Scientist: Which surface of the target, an SH2 domain-containing protein from ray-finned fish (Actinopteri), does this 89-residue minibinder cover?

The target: MAAALPVCYHGAMSRTECEDLLGKKNKDGAYLIRDSETIQGAMCLCVYKKRVVYTYRLLQTHNGQYTLTAGGVEETFFKNLEDLIRHYKRKNQGLAMHLRHSVKRKTVLPD

The starting binder: MSKKEREKEFEEDVKHLMNSFRNDYGPGDDGYDALYNTGLKIIEEHDIEPKEILKQFRKIFKILKKENPGNEKRFDKVLKKLEKEVKKQ

A model of the two together, with the target as the first chain:
């Protein structure tokens, strides 16, 4: 998978657009990844639970590994985003809600 | 769910809000608005006594103020707005 950003990566989507999109989906565990508006070079994993979007900083290390900053506990490092997502689909891994429903970015030619 | 289980879930969600501020919202004008609006949604989605609600929000705001020196008044304003809404219950 070439520099494989998952289909749930939406690029330069704003926090407001993310909240609107996840709110319209309205499913606990709906999630997506977007660029951070406040930290250059960082991404945000966004997870929906009961009308609220919770956001976690997603960083790539100099070695190309990925990690999720979930409030100062031990960081787990993943070789790619798919492994990170697979890990956080499991319950009780430190997110407000485990990942359940990937919200895929839409293409210009969807049909 | 028991009272204790409801309070634990609420406490965890409020901590996740604190982390959303750290990780995404940030200390700009939009960030404080997001903190208030999202905080209010969390309060509305839980069945928690006002005293416990205020306890948890005061706890995270103490931490956030310490992490963002110079912005203490902005956090105080958000906390006062949340306290006002909680007292209407």
């Amino acid at each position: 998978m070439a520099a494989a950003l998952p289909v749930c990566y939406h690029g330069a989507m704003s926090r407001t657009e993310c909240e609107d999109l996840l709110g319209k989906k309205n499913k606990d565990g709906a999630y997506l990844i977007r660029d951070s508006e406040t930290i250059q070079g960082a991404m945000c994993l966004c997870v929906y639970k009961k009308r609220v979007v919770y956001t976690y900083r997603l960083l790539q290390t100099h070695n190309g590994q990925y990690t999720l900053t979930a409030g100062g506990v031990e960081e787990t490092f993943f070789k790619n985003l798919e492994d990170l997502i697979r890990h956080y689909k499991r319950k009780n891994q430190g997110l407000a809600m485990h990942l359940r429903h990937s919200v895929k970015r839409k293409t210009v030619l969807p049909d | 769910m028991s009272k204790k289980e409801r309070e634990k879930e609420f406490e965890e969600d409020v901590k996740h809000l604190m982390n959303s501020f750290r990780n995404d919202y940030g200390p700009g004008d939009d960030g404080y608005d997001a903190l208030y609006n999202t905080g209010l949604k969390i309060i509305e989605e839980h069945d928690i006594e006002p005293k416990e609600i205020l306890k948890q929000f005061r706890k995270i705001f103490k931490i956030l103020k310490k992490e963002n020196p110079g912005n203490e008044k902005r956090f105080d304003k958000v906390l006062k707005k949340l306290e006002k809404e909680v007292k209407k219950q």

Colleague: Two binder helices cover a stretch of strands and neighbouring loops rich in tyrosine, lysine and arginine. The structures are computed, and every verdict on binding is a prediction from a modelled interface, not a measurement.

Scientist: What does H46N do in the binder's loop after helix 2?

Colleague: His46 has no stable target contact, and predicted binding is about the same after the mutation. Asn46 hydrogen-bonds to target Lys50, but an exposed bond may gain little over bonding to water. The starting design remains the current lead.

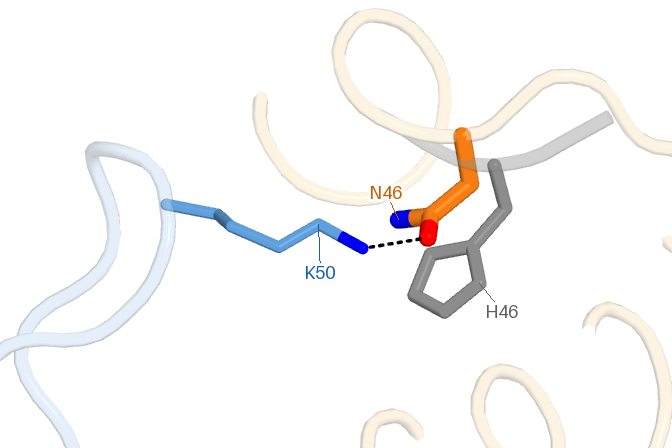
H46N beside target Lys50, with the old side chain gray, the new one orange and target residues blue. Only one of the repeated predictions is pictured each time, with dashes for its possible hydrogen bonds; the text goes by what most predictions agree on, which may be fewer bonds.

Scientist: And E44L, in helix 2?

Colleague: Glu44 forms a salt bridge with target Arg51. The mutant is predicted to bind worse. Leucine finds no lasting partner, so the lost charge pair is the likely cost.

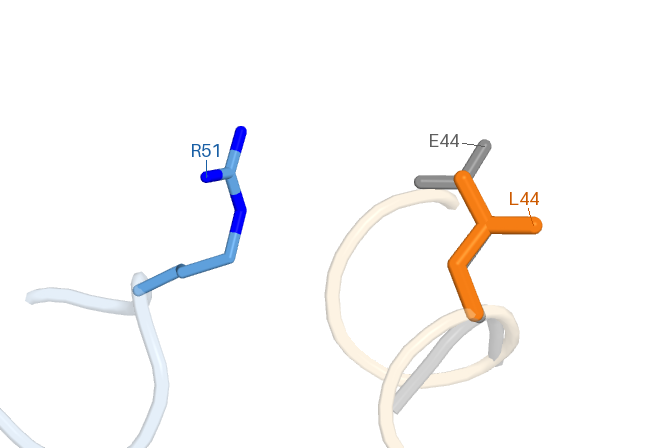
E44L with target Arg51.

Scientist: What about D30W, earlier in that helix?

Colleague: Asp30 only grazes target Arg15. The modelled interaction gets far weaker, and the binder cannot be placed reliably. Losing a negative charge near arginine or adding bulk might matter, but so faint a contact leaves the cause unclear.

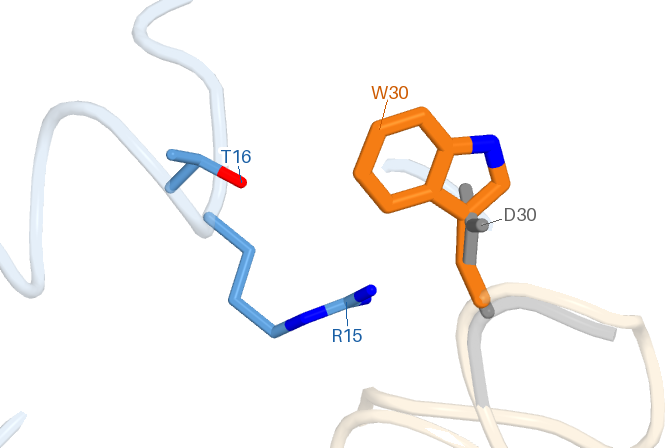
D30W near target Arg15 and Thr16.

Scientist: How does N23M fare in helix 1?

Colleague: Asn23 rests against target Tyr56 and Arg57 and hydrogen-bonds to the backbone of target Thr69. Methionine is expected to reduce affinity. It keeps the packing, and its backbone bonds to Arg57, but that apparently cannot replace the bond to Thr69.

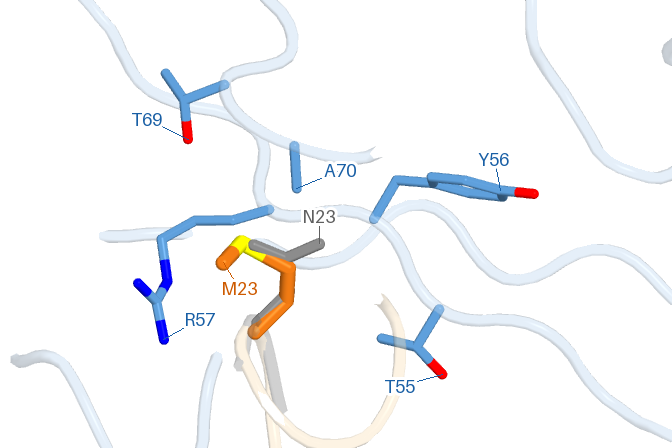
N23M among target Tyr56, Arg57 and Thr69.

Scientist: And A34H, in helix 2?

Colleague: Ala34 just brushes target Arg15. This mutant is inferior by the score. Histidine skims target Glu19 and Val53, while binder Asp24 and Tyr25 gain hydrogen bonds. However, binder Asn23 loses its packing against target Tyr56, and binder Ile42 against target Val52, suggesting that the larger side chain disturbs the fit.

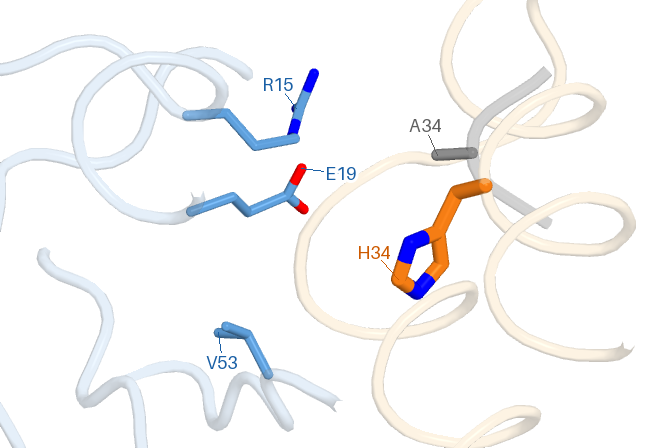
A34H with target Arg15, Glu19 and Val53.

Scientist: What happens with H16K, in helix 1?

Colleague: His16 nestles against target Tyr54, Leu95 and Ala96, hydrogen-bonding to the target's Tyr56 and Ala96 backbone. Lysine is predicted to bind far worse, with no dependable pose. A flexible, charged chain probably cannot stand in for a ring that both packs and bonds.

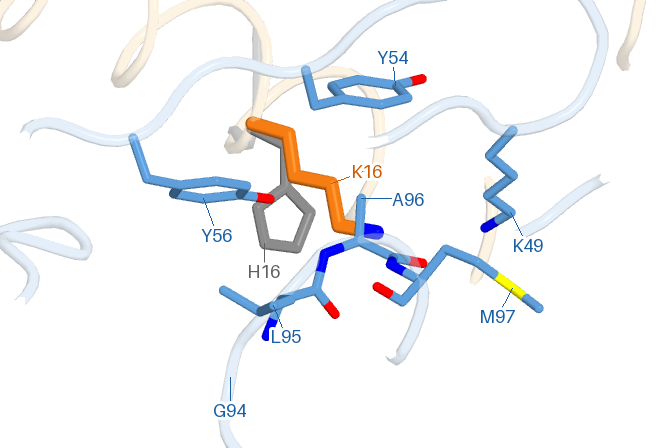
H16K laid onto the earlier design's pose, with target Tyr54, Tyr56, Leu95 and Ala96.

Scientist: And G70K, in a binder loop?

Colleague: Gly70 makes no persistent contact with the target. The modelled interaction gets stronger, making this mutant the current lead. Lys70 has no steady partner either. Binder Asn23 gains a hydrogen bond to the target's Thr55 backbone, while binder His16 and Asp24 lose theirs to target Ala96 and Thr38, respectively. These contacts do not explain the gain, which may be indirect.

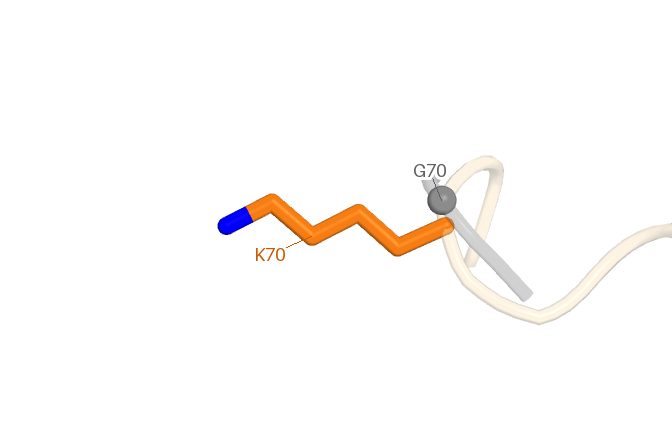
G70K, with no target residue close enough to be drawn.

Scientist: With Lys70 carried forward, what does D24F do?

Colleague: Asp24, at the end of helix 1, forms a salt bridge with target Arg34 and lies against target Cys44 and Thr55. The mutation is expected to reduce affinity sharply. Phenylalanine hardly reaches target Thr55 and Arg57, and binder Glu9, His16 and Arg22 each lose a polar contact. Trading the acid for a bulky ring seems to unsettle the whole helix.

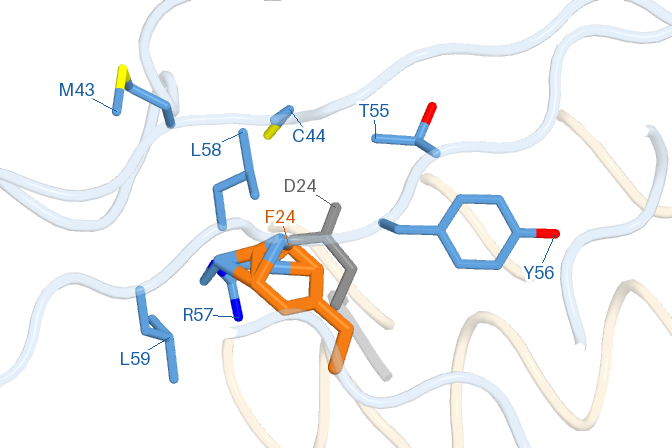
D24F with target Cys44, Thr55 and Arg57, the old binder laid onto the new pose.

Scientist: And a smaller hydrophobic residue, D24L?

Colleague: It replaces the same partner of target Arg34, and the mutant is predicted to bind worse. Leucine touches target Thr55 and the binder shifts, gaining some contacts while its His16 loses the bond to target Tyr56 and packing against target Leu95. Both replacements suggest that the negative charge matters.

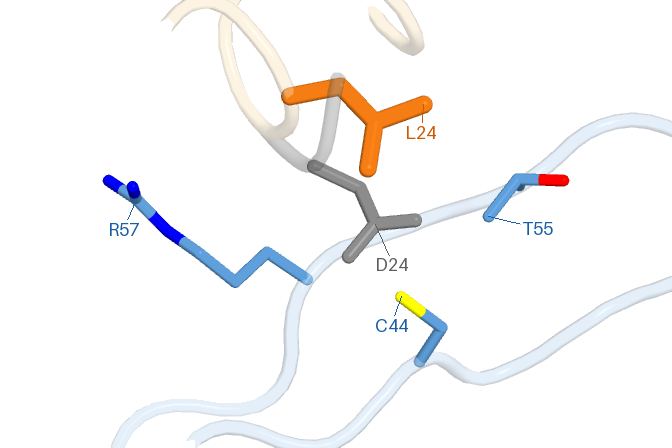
D24L with target Cys44, Thr55 and Arg57, the old binder laid onto the new pose.

Scientist: What about E45D, in helix 2?

Colleague: Glu45 lies along target Lys50 and Arg51, forming a salt bridge with the latter. Aspartate is far inferior by the score. The bridge survives but the packing goes, so glutamate's extra carbon appears important.

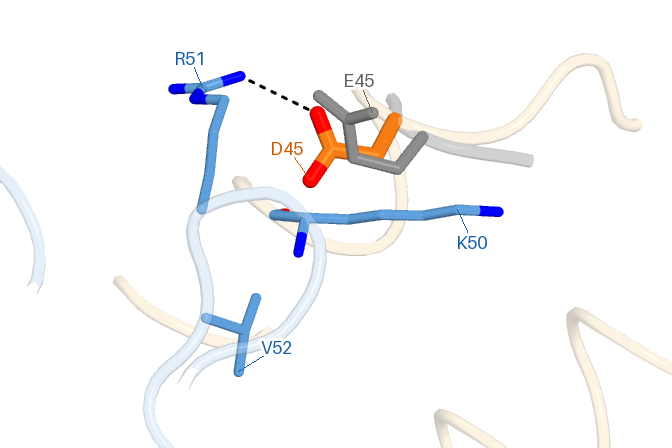
E45D beside target Lys50, Arg51 and Val52.

Scientist: And reversing the charge with E45K?

Colleague: With lysine replacing the glutamate against target Lys50 and Arg51, the modelled interaction gets much weaker. No convincing pose emerges, plausibly because the positive charges repel.

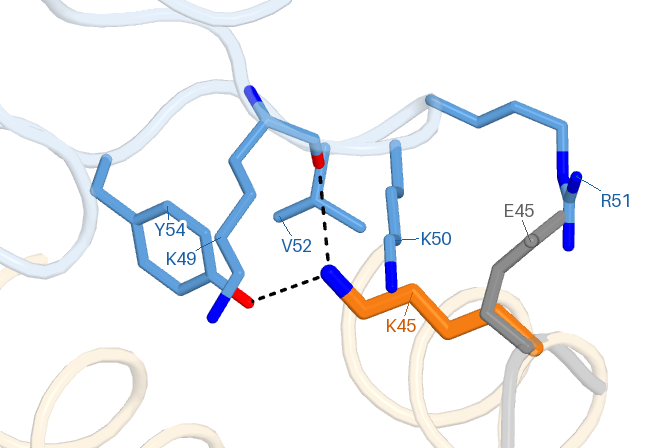
E45K with target Lys49, Lys50 and Arg51.

Scientist: What of the neutral E45Q?

Colleague: Glutamine matches the length of the glutamate lying along that basic pair. It is predicted to bind far worse. It retains only the packing against target Lys50, and salt bridges from binder Glu9 to target Lys49 and binder Glu44 to target Arg51 also vanish. This position seems to need both length and negative charge.

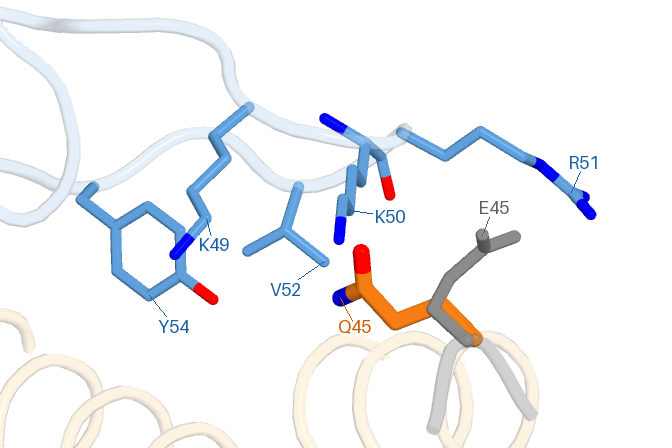
E45Q with target Lys49, Lys50 and Arg51.

Scientist: Back in helix 1, how does H16L fare?

Colleague: In the current lead, His16 contacts target Tyr54, Leu95 and Ala96 and bonds to target Tyr56. Leucine is expected to reduce affinity greatly. The binder's placement becomes uncertain, suggesting that hydrophobicity alone is insufficient here.

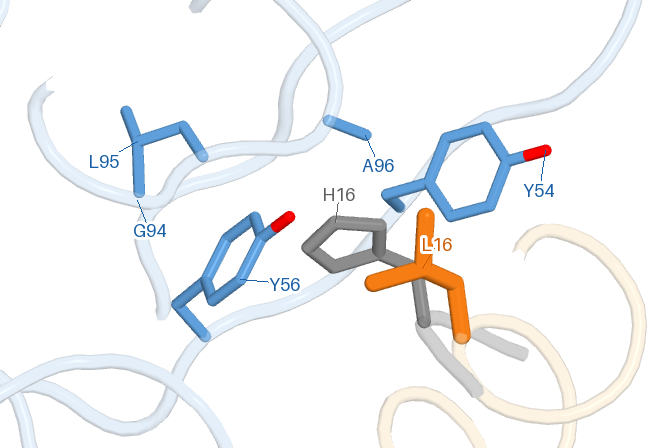
H16L among target Tyr54, Tyr56, Leu95 and Ala96.

Scientist: And D13E, a turn earlier?

Colleague: Asp13 makes a salt bridge with target Lys49. The mutant is far inferior by the score and has no trustworthy pose. Since the charge is unchanged, the longer chain may fit poorly, though no reliable contacts are available to confirm that.

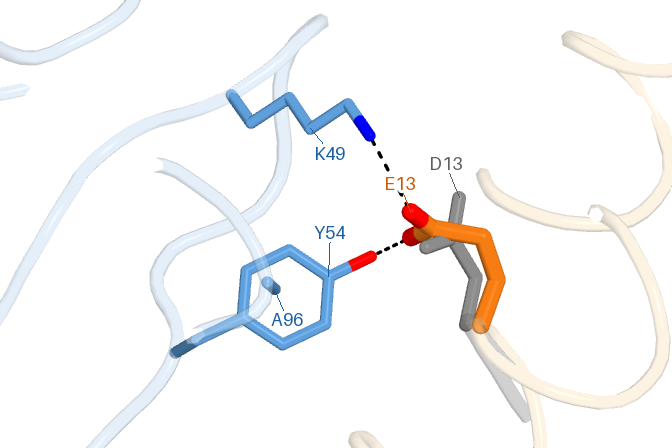
D13E near target Lys49, Tyr54 and Ala96.

Scientist: What does another ring do, in H16Y?

Colleague: It replaces the histidine bonded to target Tyr56, and the modelled interaction gets far weaker. Tyrosine still sits against target Tyr54, Leu95 and Ala96, but that hydrogen bond is gone, as is binder Glu9's bridge to target Lys49. Histidine's size and bonding geometry probably both count.

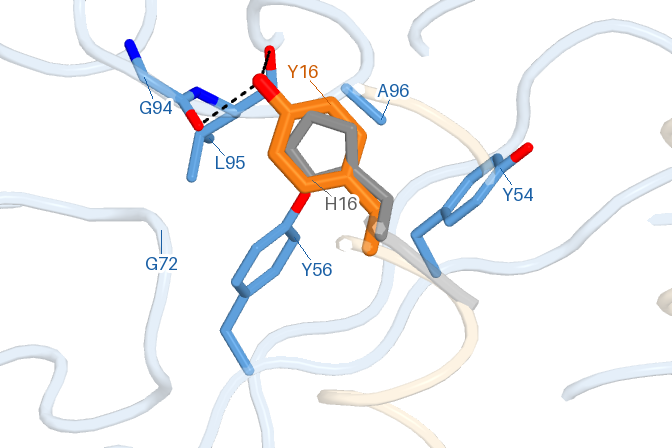
H16Y among target Tyr54, Tyr56, Leu95 and Ala96.

Scientist: And S20T, further along helix 1?

Colleague: Ser20 hydrogen-bonds to the backbone of target Thr55. Threonine is expected to enhance affinity greatly, and joins Lys70 in the current lead. It keeps the bond and adds packing against Thr55. Binder Asp24 also gains a hydrogen bond to that residue, while losing contact with target Cys44. The added methyl probably fills space without sacrificing the hydroxyl.

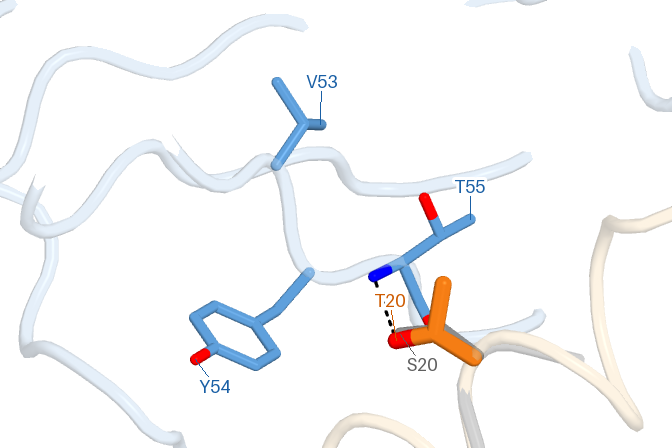
S20T beside target Val53, Tyr54 and Thr55.

Scientist: What about its neighbour, with N19I?

Colleague: Asn19 makes only glancing contact with target Thr55 and Ala70. The mutant is predicted to bind better and becomes the current lead. Isoleucine settles against target Tyr56, Gly71 and Gly72, and binder Asn23 gains packing against Tyr56. A branched hydrocarbon likely suits the surface formed by that ring and the glycine loop.

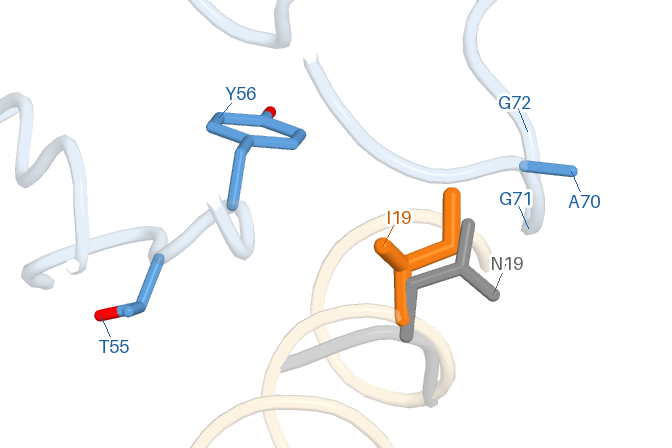
N19I with target Tyr56, Gly71 and Gly72.

Scientist: How does H16K behave in this background?

Colleague: His16 now lies against target Tyr54, Tyr56, Leu95 and Ala96, still bonding to Tyr56. Lysine is again far inferior by the score, with no reliable placement. The added packing nearby apparently cannot compensate for losing histidine.

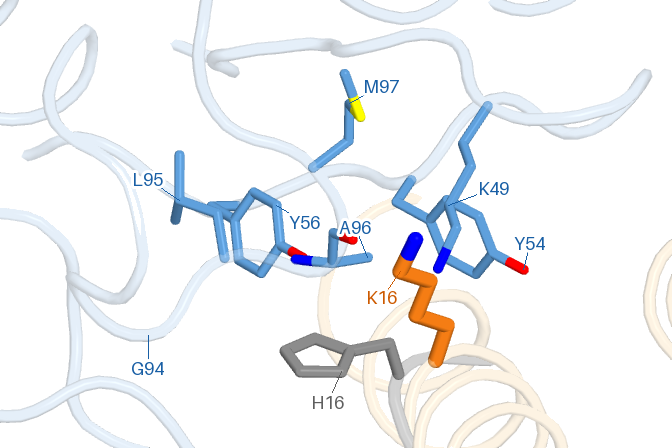
H16K laid onto the earlier design's pose, with target Tyr54, Tyr56, Leu95 and Ala96.

Scientist: And the opposite charge, H16E?

Colleague: Glutamate replaces the same ring between the target's tyrosines and loop, and is predicted to bind much worse. The pose is unresolved. Burying a charge may be costly, but the uncharged replacements suggest a broader need for histidine's shape and hydrogen bond.

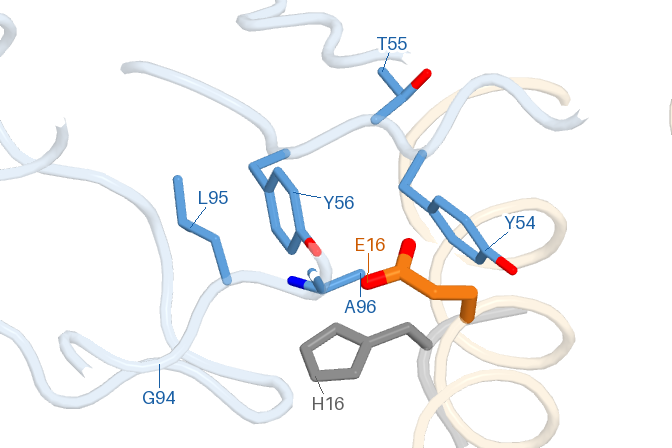
H16E laid onto the earlier design's pose, with target Tyr54, Tyr56, Leu95 and Ala96.

Scientist: Which design is best overall?

Colleague: N19I+S20T+G70K, which is predicted to bind far better than the start and has a confidently modelled interface.

Its sequence: MSKKEREKEFEEDVKHLMITFRNDYGPGDDGYDALYNTGLKIIEEHDIEPKEILKQFRKIFKILKKENPKNEKRFDKVLKKLEKEVKKQ

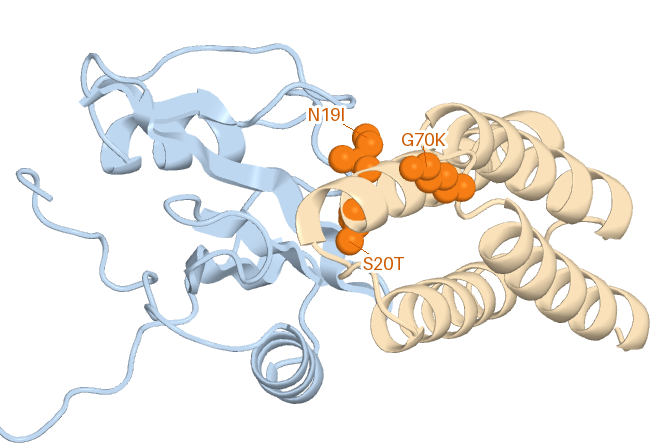
The final complex, with the target pale blue, the binder pale orange and the side chains of N19I+S20T+G70K as orange spheres.

Scientist: So what does this target want from a binder?

Colleague: The predictions favor a helix that combines hydrogen bonds with close packing along the target strand from Tyr54 to Arg57. On the binder, that means a compact, bonding ring at His16, a hydrophobic side chain at Ile19, a hydroxyl plus methyl at Thr20 and an amide at Asn23.

Around that core, they favor binder acids facing the target's basic residues: a short Asp13 for Lys49, Asp24 for Arg34, and Glu44 and a full-length Glu45 for Arg51. Binder Lys70 is favored too, for no evident reason at the interface. They argue against replacing His16, removing those negative charges, or adding bulky rings at binder positions 30 and 34. Even swapping aspartate and glutamate at binder position 13 or 45 carries a large predicted cost.